# Minibinder design against a leucine-rich repeat protein from Mucilaginibacter gossypii

Target sequence: MGMKSYWDYIKKYRSLKEYHNIDSAIKHKDDVVSIDAANQQLTKLPRQLFNLHNVISTNILGNRFTTFPIVITKLSQLEEISFASNDMRYVGPEIGKLKNLKILILDFNSFSKLPVQIGELSNLLYLDVSMNKNLKSLPSSIANLKQLQELHIERTSINKRDINLIKALLPNCVVITD

Starting minibinder: MSDLTPEERLKRADEIEKELIEIFGLKPDEDGRVDFSLLAKAGSVSSEAYTLYMEYKFYRYPH

Backbone model:
Amino acid sequence: MGMKSYWDYIKKYRSLKEYHNIDSAIKHKDDVVSIDAANQQLTKLPRQLFNLHNVISTNILGNRFTTFPIVITKLSQLEEISFASNDMRYVGPEIGKLKNLKILILDFNSFSKLPVQIGELSNLLYLDVSMNKNLKSLPSSIANLKQLQELHIERTSINKRDINLIKALLPNCVVITD
Amino acid sequence: MSDLTPEERLKRADEIEKELIEIFGLKPDEDGRVDFSLLAKAGSVSSEAYTLYMEYKFYRYPH
């Protein structure tokens, strides 16, 4: 089987019909495959979001989330999630429930660690945690991400020793440090 | 992997960087480059800019 790049998946997701209003998406239910709610000053997601069983891509770029919302972890079919440029200080273990996730974008946040359950995302191709100035380490379970193609850790507080360990644990992944 | 050579990939990345510089009025150095943090910040302003930033990273880094 030929392996597709994470960029091939990104191009797929960007070609999907996008709903920009979450309340409108909830009303359209099974028609919703992509939500792009960037830059809407959101702090939470409505519980009814879990009814959107066909959504595979959600973009929450530039909002005001301080934690990874539990409701989104109920959408186990999700393939792409972005919380870039939020105020996130905590990413809980429930992220491990997103077994179909290929793209996880968490850059420009404020969390100091990732849960060990990040290693349960066995389909993950792309992980961006860059510009998390307080992030001092990644859990050793990162080694379980056998399909990871690219990992961004630029402008974190991960020291050189741990960077070298991460590279050794992920020999087939491009690890971007600067 | 795409059919592009490493040189062609870097040329595409340079073109995208130039586009981000123009869109956001960044000040490039004498080699036409900007600091990574400025590109990342520019990508954060919209979904479209972020997609362009991801395309830049895809071509910039070898796989």

All structures and effects described here came from computational prediction, not measurement, and real binding may differ.

## Round 1: A40->V/Y53->R

A40->V/Y53->R was predicted to be strongly deleterious. Binder A40, in helix 2, had rested against target F108, while Y53 in helix 3 only grazed target D107. The variant could not be placed reliably on the target. Branched valine may have crowded F108, but the arginine could also have been responsible. The starting sequence remained the working design.

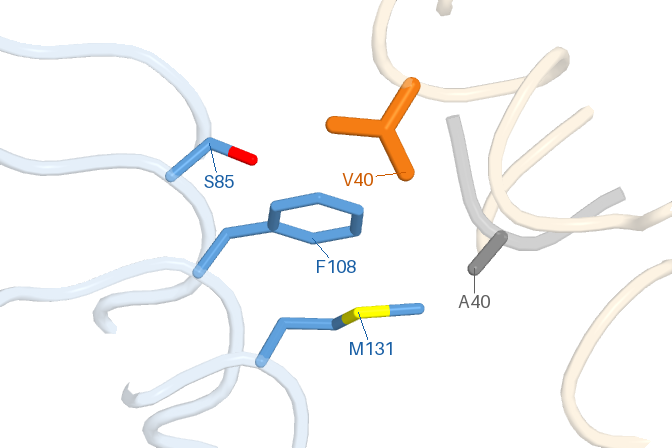
A40->V overlaid on the earlier pose near target S85, F108 and M131, with the old side chain gray, the new one orange and target residues blue. Here and below, any dashes link polar atoms that lie close in one sampled model; the text counts only contacts that most of the models share.

## Round 2: D35->N/A40->E/S47->I/M54->E

With D35->N/A40->E/S47->I/M54->E, the binder was predicted to bind far more weakly. Asparagine removed the charge behind binder D35's salt bridge to target R155, and isoleucine removed the hydroxyl with which S47 hydrogen-bonded to target D36 and N59. The glutamates put charges at hydrophobic contacts: A40's with target F108, and M54's with target I10, I105 and Y126. No dependable pose emerged, and the changes were dropped.

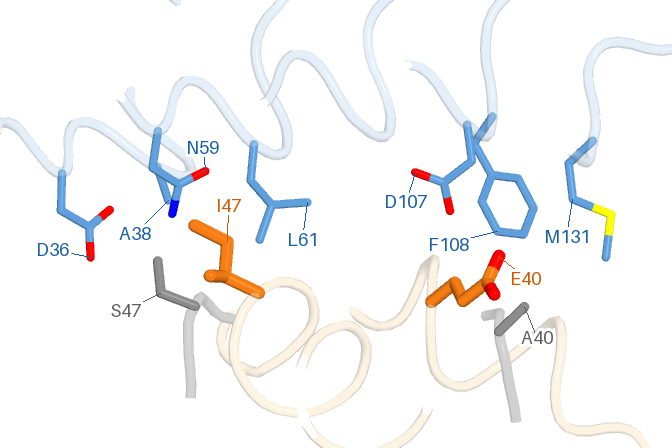
S47->I and A40->E overlaid on the earlier pose, with target D36, N59 and F108.

## Round 3: E55->P/K57->Q

E55->P/K57->Q was expected to hurt badly. In binder helix 3, E55 had lain against target W7, while K57 formed a salt bridge with target D128, hydrogen-bonded to Y126 and touched H152. Proline tends to break helices and glutamine cannot form a salt bridge, so either might explain why the binding mode became uncertain. Neither was kept.

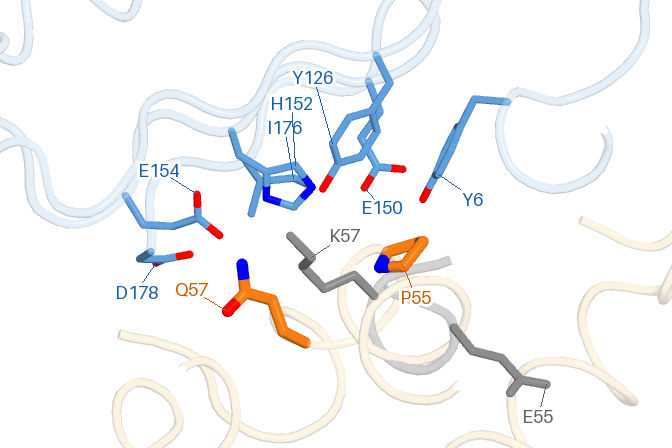
K57->Q and E55->P overlaid on the earlier pose, with target Y6, Y126 and H152.

## Round 4: S44->L/M54->W

The prediction for S44->L/M54->W was much weaker binding. Leucine could not reproduce the side-chain hydrogen bonding available to binder S44, the partner of target S85. Tryptophan kept position 54 hydrophobic, but its rigid rings may not have fitted where flexible methionine lay among target I10, I105 and Y126. The variant had no well-defined placement and was discarded.

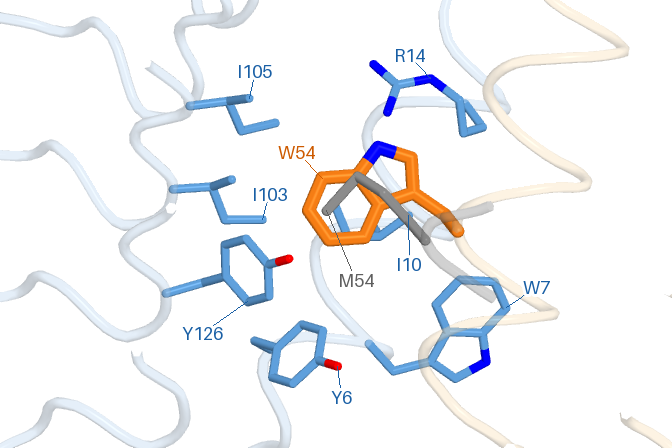
M54->W with target W7, I10, I105 and Y126.

## Round 5: S46->D/T51->Y/K57->I/H63->V

S46->D/T51->Y/K57->I/H63->V was predicted to be highly deleterious. Binder S46, in the loop before helix 3, had only skimmed target N39 and L61. The other three were hydrogen-bonded to the target: T51 to R14, K57 to Y126 and H63 to E150. Isoleucine also gave up K57's charge pairing with target D128. Disturbing so many polar contacts may explain the lack of a credible pose, and the working design stayed as it was.

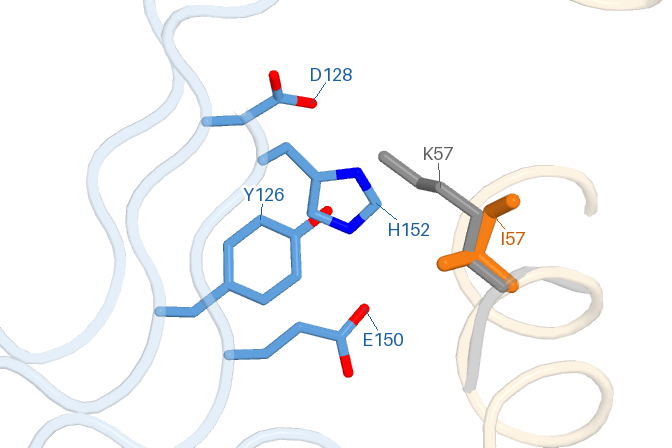
K57->I with target Y126, D128, E150 and H152.

## Round 6: F36->Y/S44->P/K57->N/F58->L

F36->Y/S44->P/K57->N/F58->L was expected to hurt severely. Tyrosine added a hydroxyl where binder F36 met target M131 and E154, and proline risked distorting helix 2 beside target S85. Asparagine left target D128 without its lysine partner, and leucine removed the ring that F58 laid against target S5, Y6 and W7. With the complex poorly defined, no single cause could be identified, and the set was rejected.

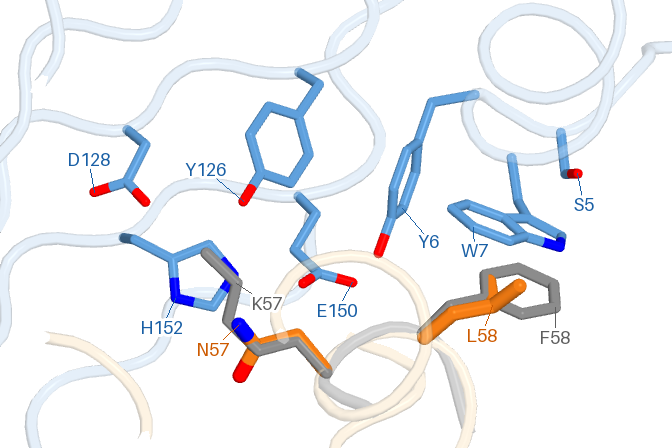
K57->N and F58->L overlaid on the earlier pose, with target Y6, W7, Y126 and D128.

## Round 7: S37->E/S44->T/T51->N/Y61->K

With S37->E/S44->T/T51->N/Y61->K, the binder was predicted to bind more tightly. Binder S37 had hardly reached the target, whereas E37 lay against target M131 and formed salt bridges with K133 and R155. T44 exchanged serine's hydrogen bond to target S85 for packing against S85 and F108, and N51 preserved the hydrogen bond to target R14. In the binder's C-terminal loop, K61 traded tyrosine's contacts with target H152 and I176 for a salt bridge to E150.

Elsewhere, binder K41 gained contact with target F108, M54 shifted from target I10 to W7, and F58 lost target S5 and Y6. The new charge pairs plausibly helped, although no change was tested alone. This variant became the working design.

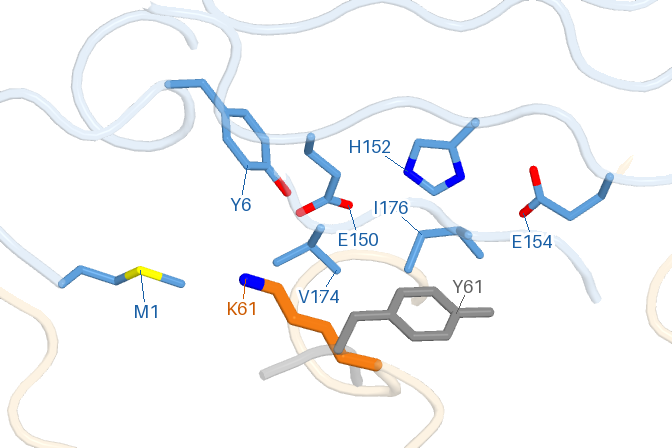
Y61->K with target E150, H152 and I176.

## Round 8: E55->K/K57->R

A large loss of binding was predicted for E55->K/K57->R. Lysine reversed the binder's charge beside target W7. Arginine kept position 57 positive, but its broad tip may have suited the space among target Y126, D128 and H152 less well than lysine did. The pose was too uncertain to separate these possibilities, and both changes were dropped.

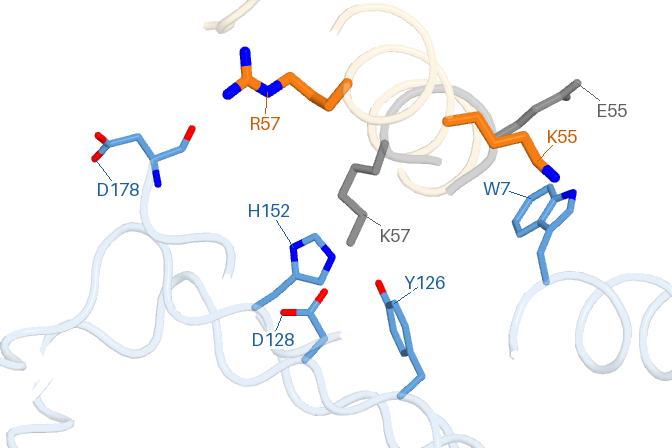
K57->R and E55->K overlaid on the earlier pose, with target W7, Y126, D128 and H152.

## Round 9: M1->E/S2->A/F36->L/E37->K

M1->E/S2->A/F36->L/E37->K was predicted to be neutral. The binder's first two residues made no lasting contact before or after. L36 retained phenylalanine's contacts with target M131 and E154, suggesting that a ring was unnecessary there. K37 lost the salt bridges to target K133 and R155 and only brushed the surface. The contacts did not explain why that loss cost so little. The working design was retained.

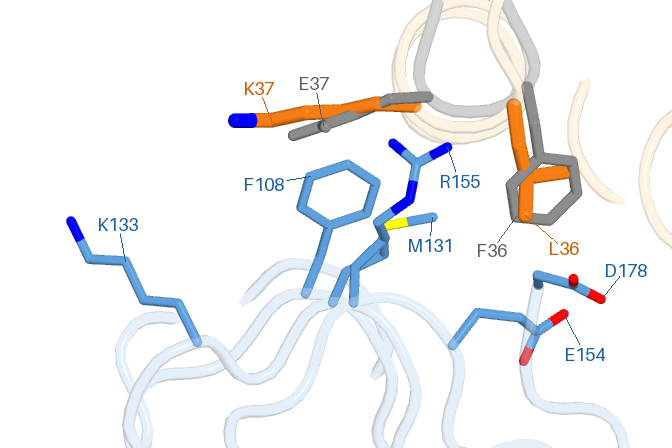
F36->L and E37->K with target M131, K133, E154 and R155.

## Round 10: F36->I/A40->G

F36->I/A40->G was predicted to be beneficial. Binder I36 kept contact with target M131 but not E154, and G40 only grazed target F108. Other binder residues gained contacts: E37 with target F108, T44 with L61 and F58 with Y6. The smaller residues may have let helix 2 settle more snugly, though their separate effects were unknown. Both were carried into the working design.

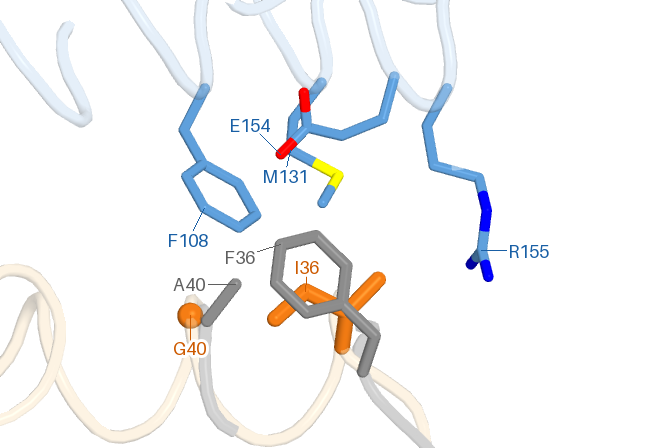
F36->I and A40->G with target F108, M131, E154 and R155.

## Round 11: D31->N/P62->A

D31->N/P62->A was expected to make little difference. Neither aspartate nor asparagine at binder position 31 engaged the target steadily, and A62 lost only proline's glancing contact with target I176. Both loop positions appeared peripheral, and the changes were not adopted.

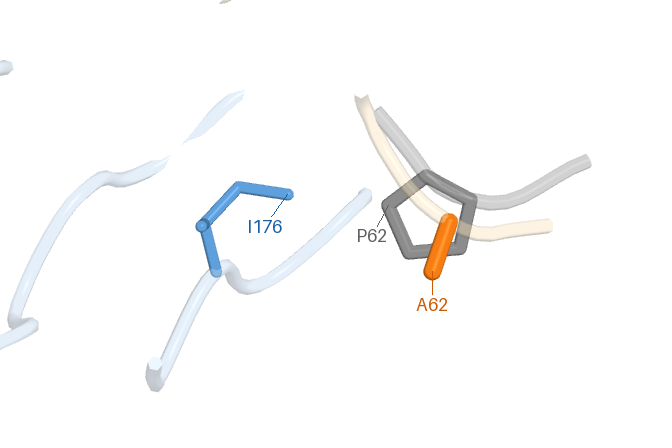
P62->A with target I176.

## Round 12: M1->F/G40->I/K41->L/Y53->N

The M1->F/G40->I/K41->L/Y53->N variant was predicted to bind much more weakly. In the working design, binder M1 had slight contact with target W7 and D8, and Y53 with target D107, F108 and M131. G40 and K41 both faced target F108. Isoleucine's bulk may have obstructed helix 2 there, but without a trustworthy pose the other changes could not be excluded. None was kept.

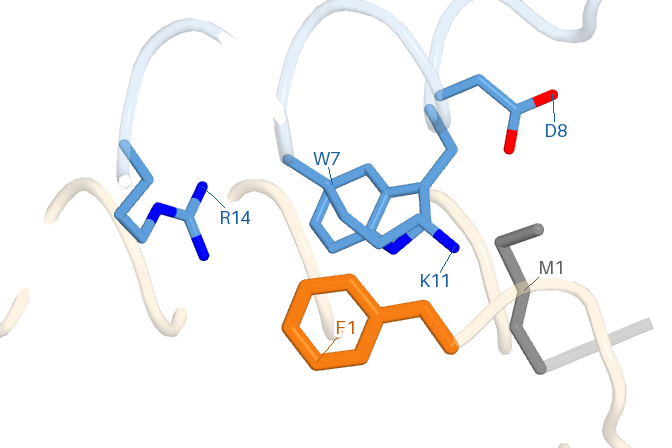
Binder change M1->F with target W7, D8, K11 and R14.

## Round 13: G40->W/N51->A

G40->W/N51->A was expected to hurt substantially. Binder W40 hydrogen-bonded to target D107 and lay against F108 and M131, but binder E37, K41 and T44 all lost their contact with F108. A51 also gave up the hydrogen bond to target R14. The tryptophan seemed to gain its contacts at its neighbors' expense, though the lost hydrogen bond may have mattered too. The pair was rejected.

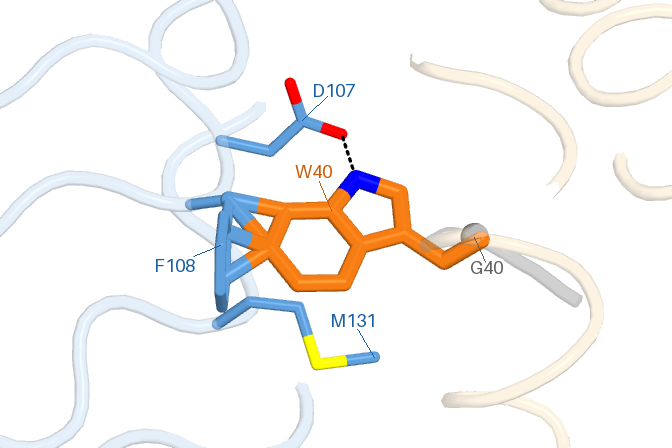
G40->W with target D107, F108 and M131.

## Round 14: I36->R/S46->Y/K57->M/F58->V

I36->R/S46->Y/K57->M/F58->V was predicted to be very deleterious. Arginine put a charge where binder I36 touched target M131, and tyrosine added bulk near target N39 and L61. Methionine could not keep K57's salt bridge with target D128, while valine offered target Y6 and W7 less surface than F58 had. No convincing complex resulted, and the working design stood.

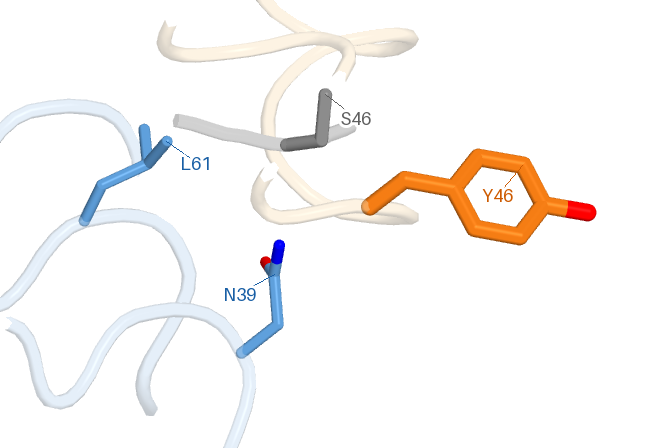
S46->Y with target N39 and L61.

## Round 15: K41->R/S46->A/E55->H/K57->I

Far weaker binding was predicted for K41->R/S46->A/E55->H/K57->I. The first three changes altered the binder residue against target F108, a marginal contact near target N39 and L61, and the residue against target W7, respectively. Isoleucine again removed the charge facing target D128, a plausible but unisolated reason for the unreliable placement. The variant was set aside.

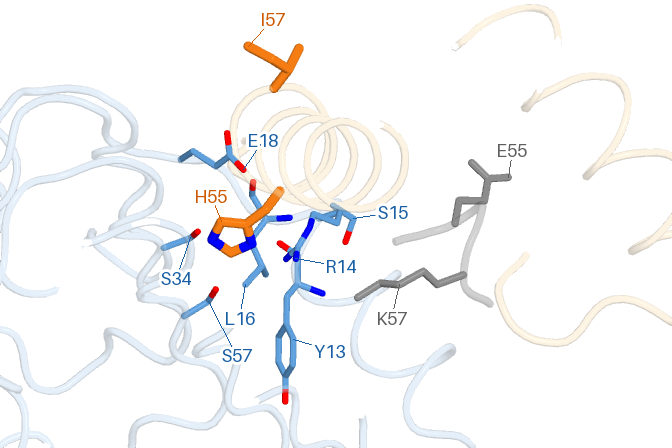
K57->I and E55->H overlaid on the earlier pose, with target Y13, R14, S15 and L16.

## Round 16: E37->K/F58->I

E37->K/F58->I was expected to hurt greatly. Binder K37 still touched target M131 but lost F108 and the salt bridge to R155. I58 stayed against target Y6 and W7, while binder K57 gained a salt bridge to target D107 and K61 a hydrogen bond to Y6.

Since E37->K had been part of a neutral set in round 9, losing the aromatic ring at 58 may have been the larger problem. The background differed, however, and the contacts alone did not account for the size of the drop. Neither change was kept.

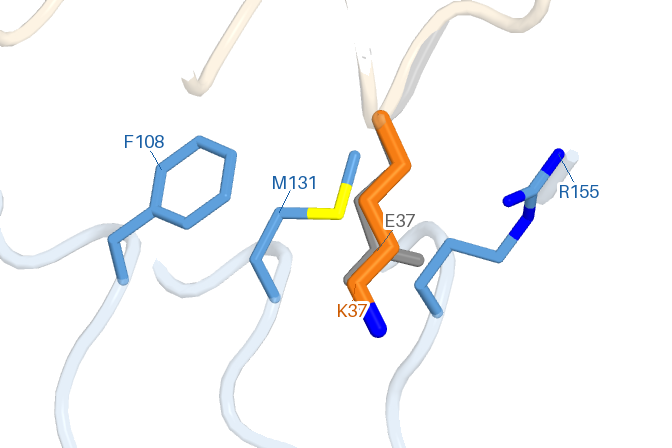
E37->K with target F108, M131 and R155.

## The final design and what the target wants

The best design was the one from round 10, carrying F36->I/S37->E/A40->G/S44->T/T51->N/Y61->K. It was predicted to bind more tightly than the start, with a confidently modelled interface.

Final sequence: MSDLTPEERLKRADEIEKELIEIFGLKPDEDGRVDIELLGKAGTVSSEAYNLYMEYKFYRKPH

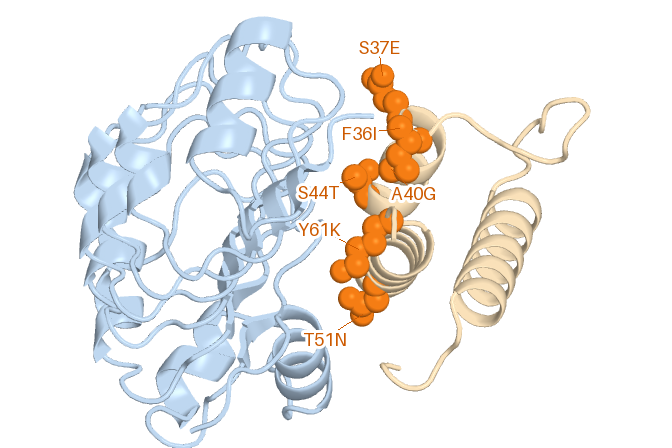
The whole final complex, with the target pale blue, the binder pale orange and side chains that differ from the start shown as orange spheres.

The predictions favored a hydrophobic center on binder helix 3. Y50, which was never varied, lay against target L61, A84 and I105 and hydrogen-bonded to D107. Flexible M54 met target W7, I10, I105 and Y126, aromatic F58 met Y6 and W7, and E55 also rested on W7.

Around this center, the favored binder residues were polar or charged: S47 for target D36 and N59, N51 for R14, acidic D35 and E37 for R155, and lysines at 57 and 61 for D128 and E150. On helix 2, the predictions favored a hydrophobic residue at 36 against target M131, and glycine or alanine at 40, apparently leaving room for E37, K41 and T44 to surround target F108.

The predictions argued against anything larger than alanine at 40, prolines in the interface helices, and replacing M54, E55, K57 or F58. Every variant lacking K57 fared much worse, even the one with arginine. All changes were made in combination, so these preferences were inferred from patterns across rounds.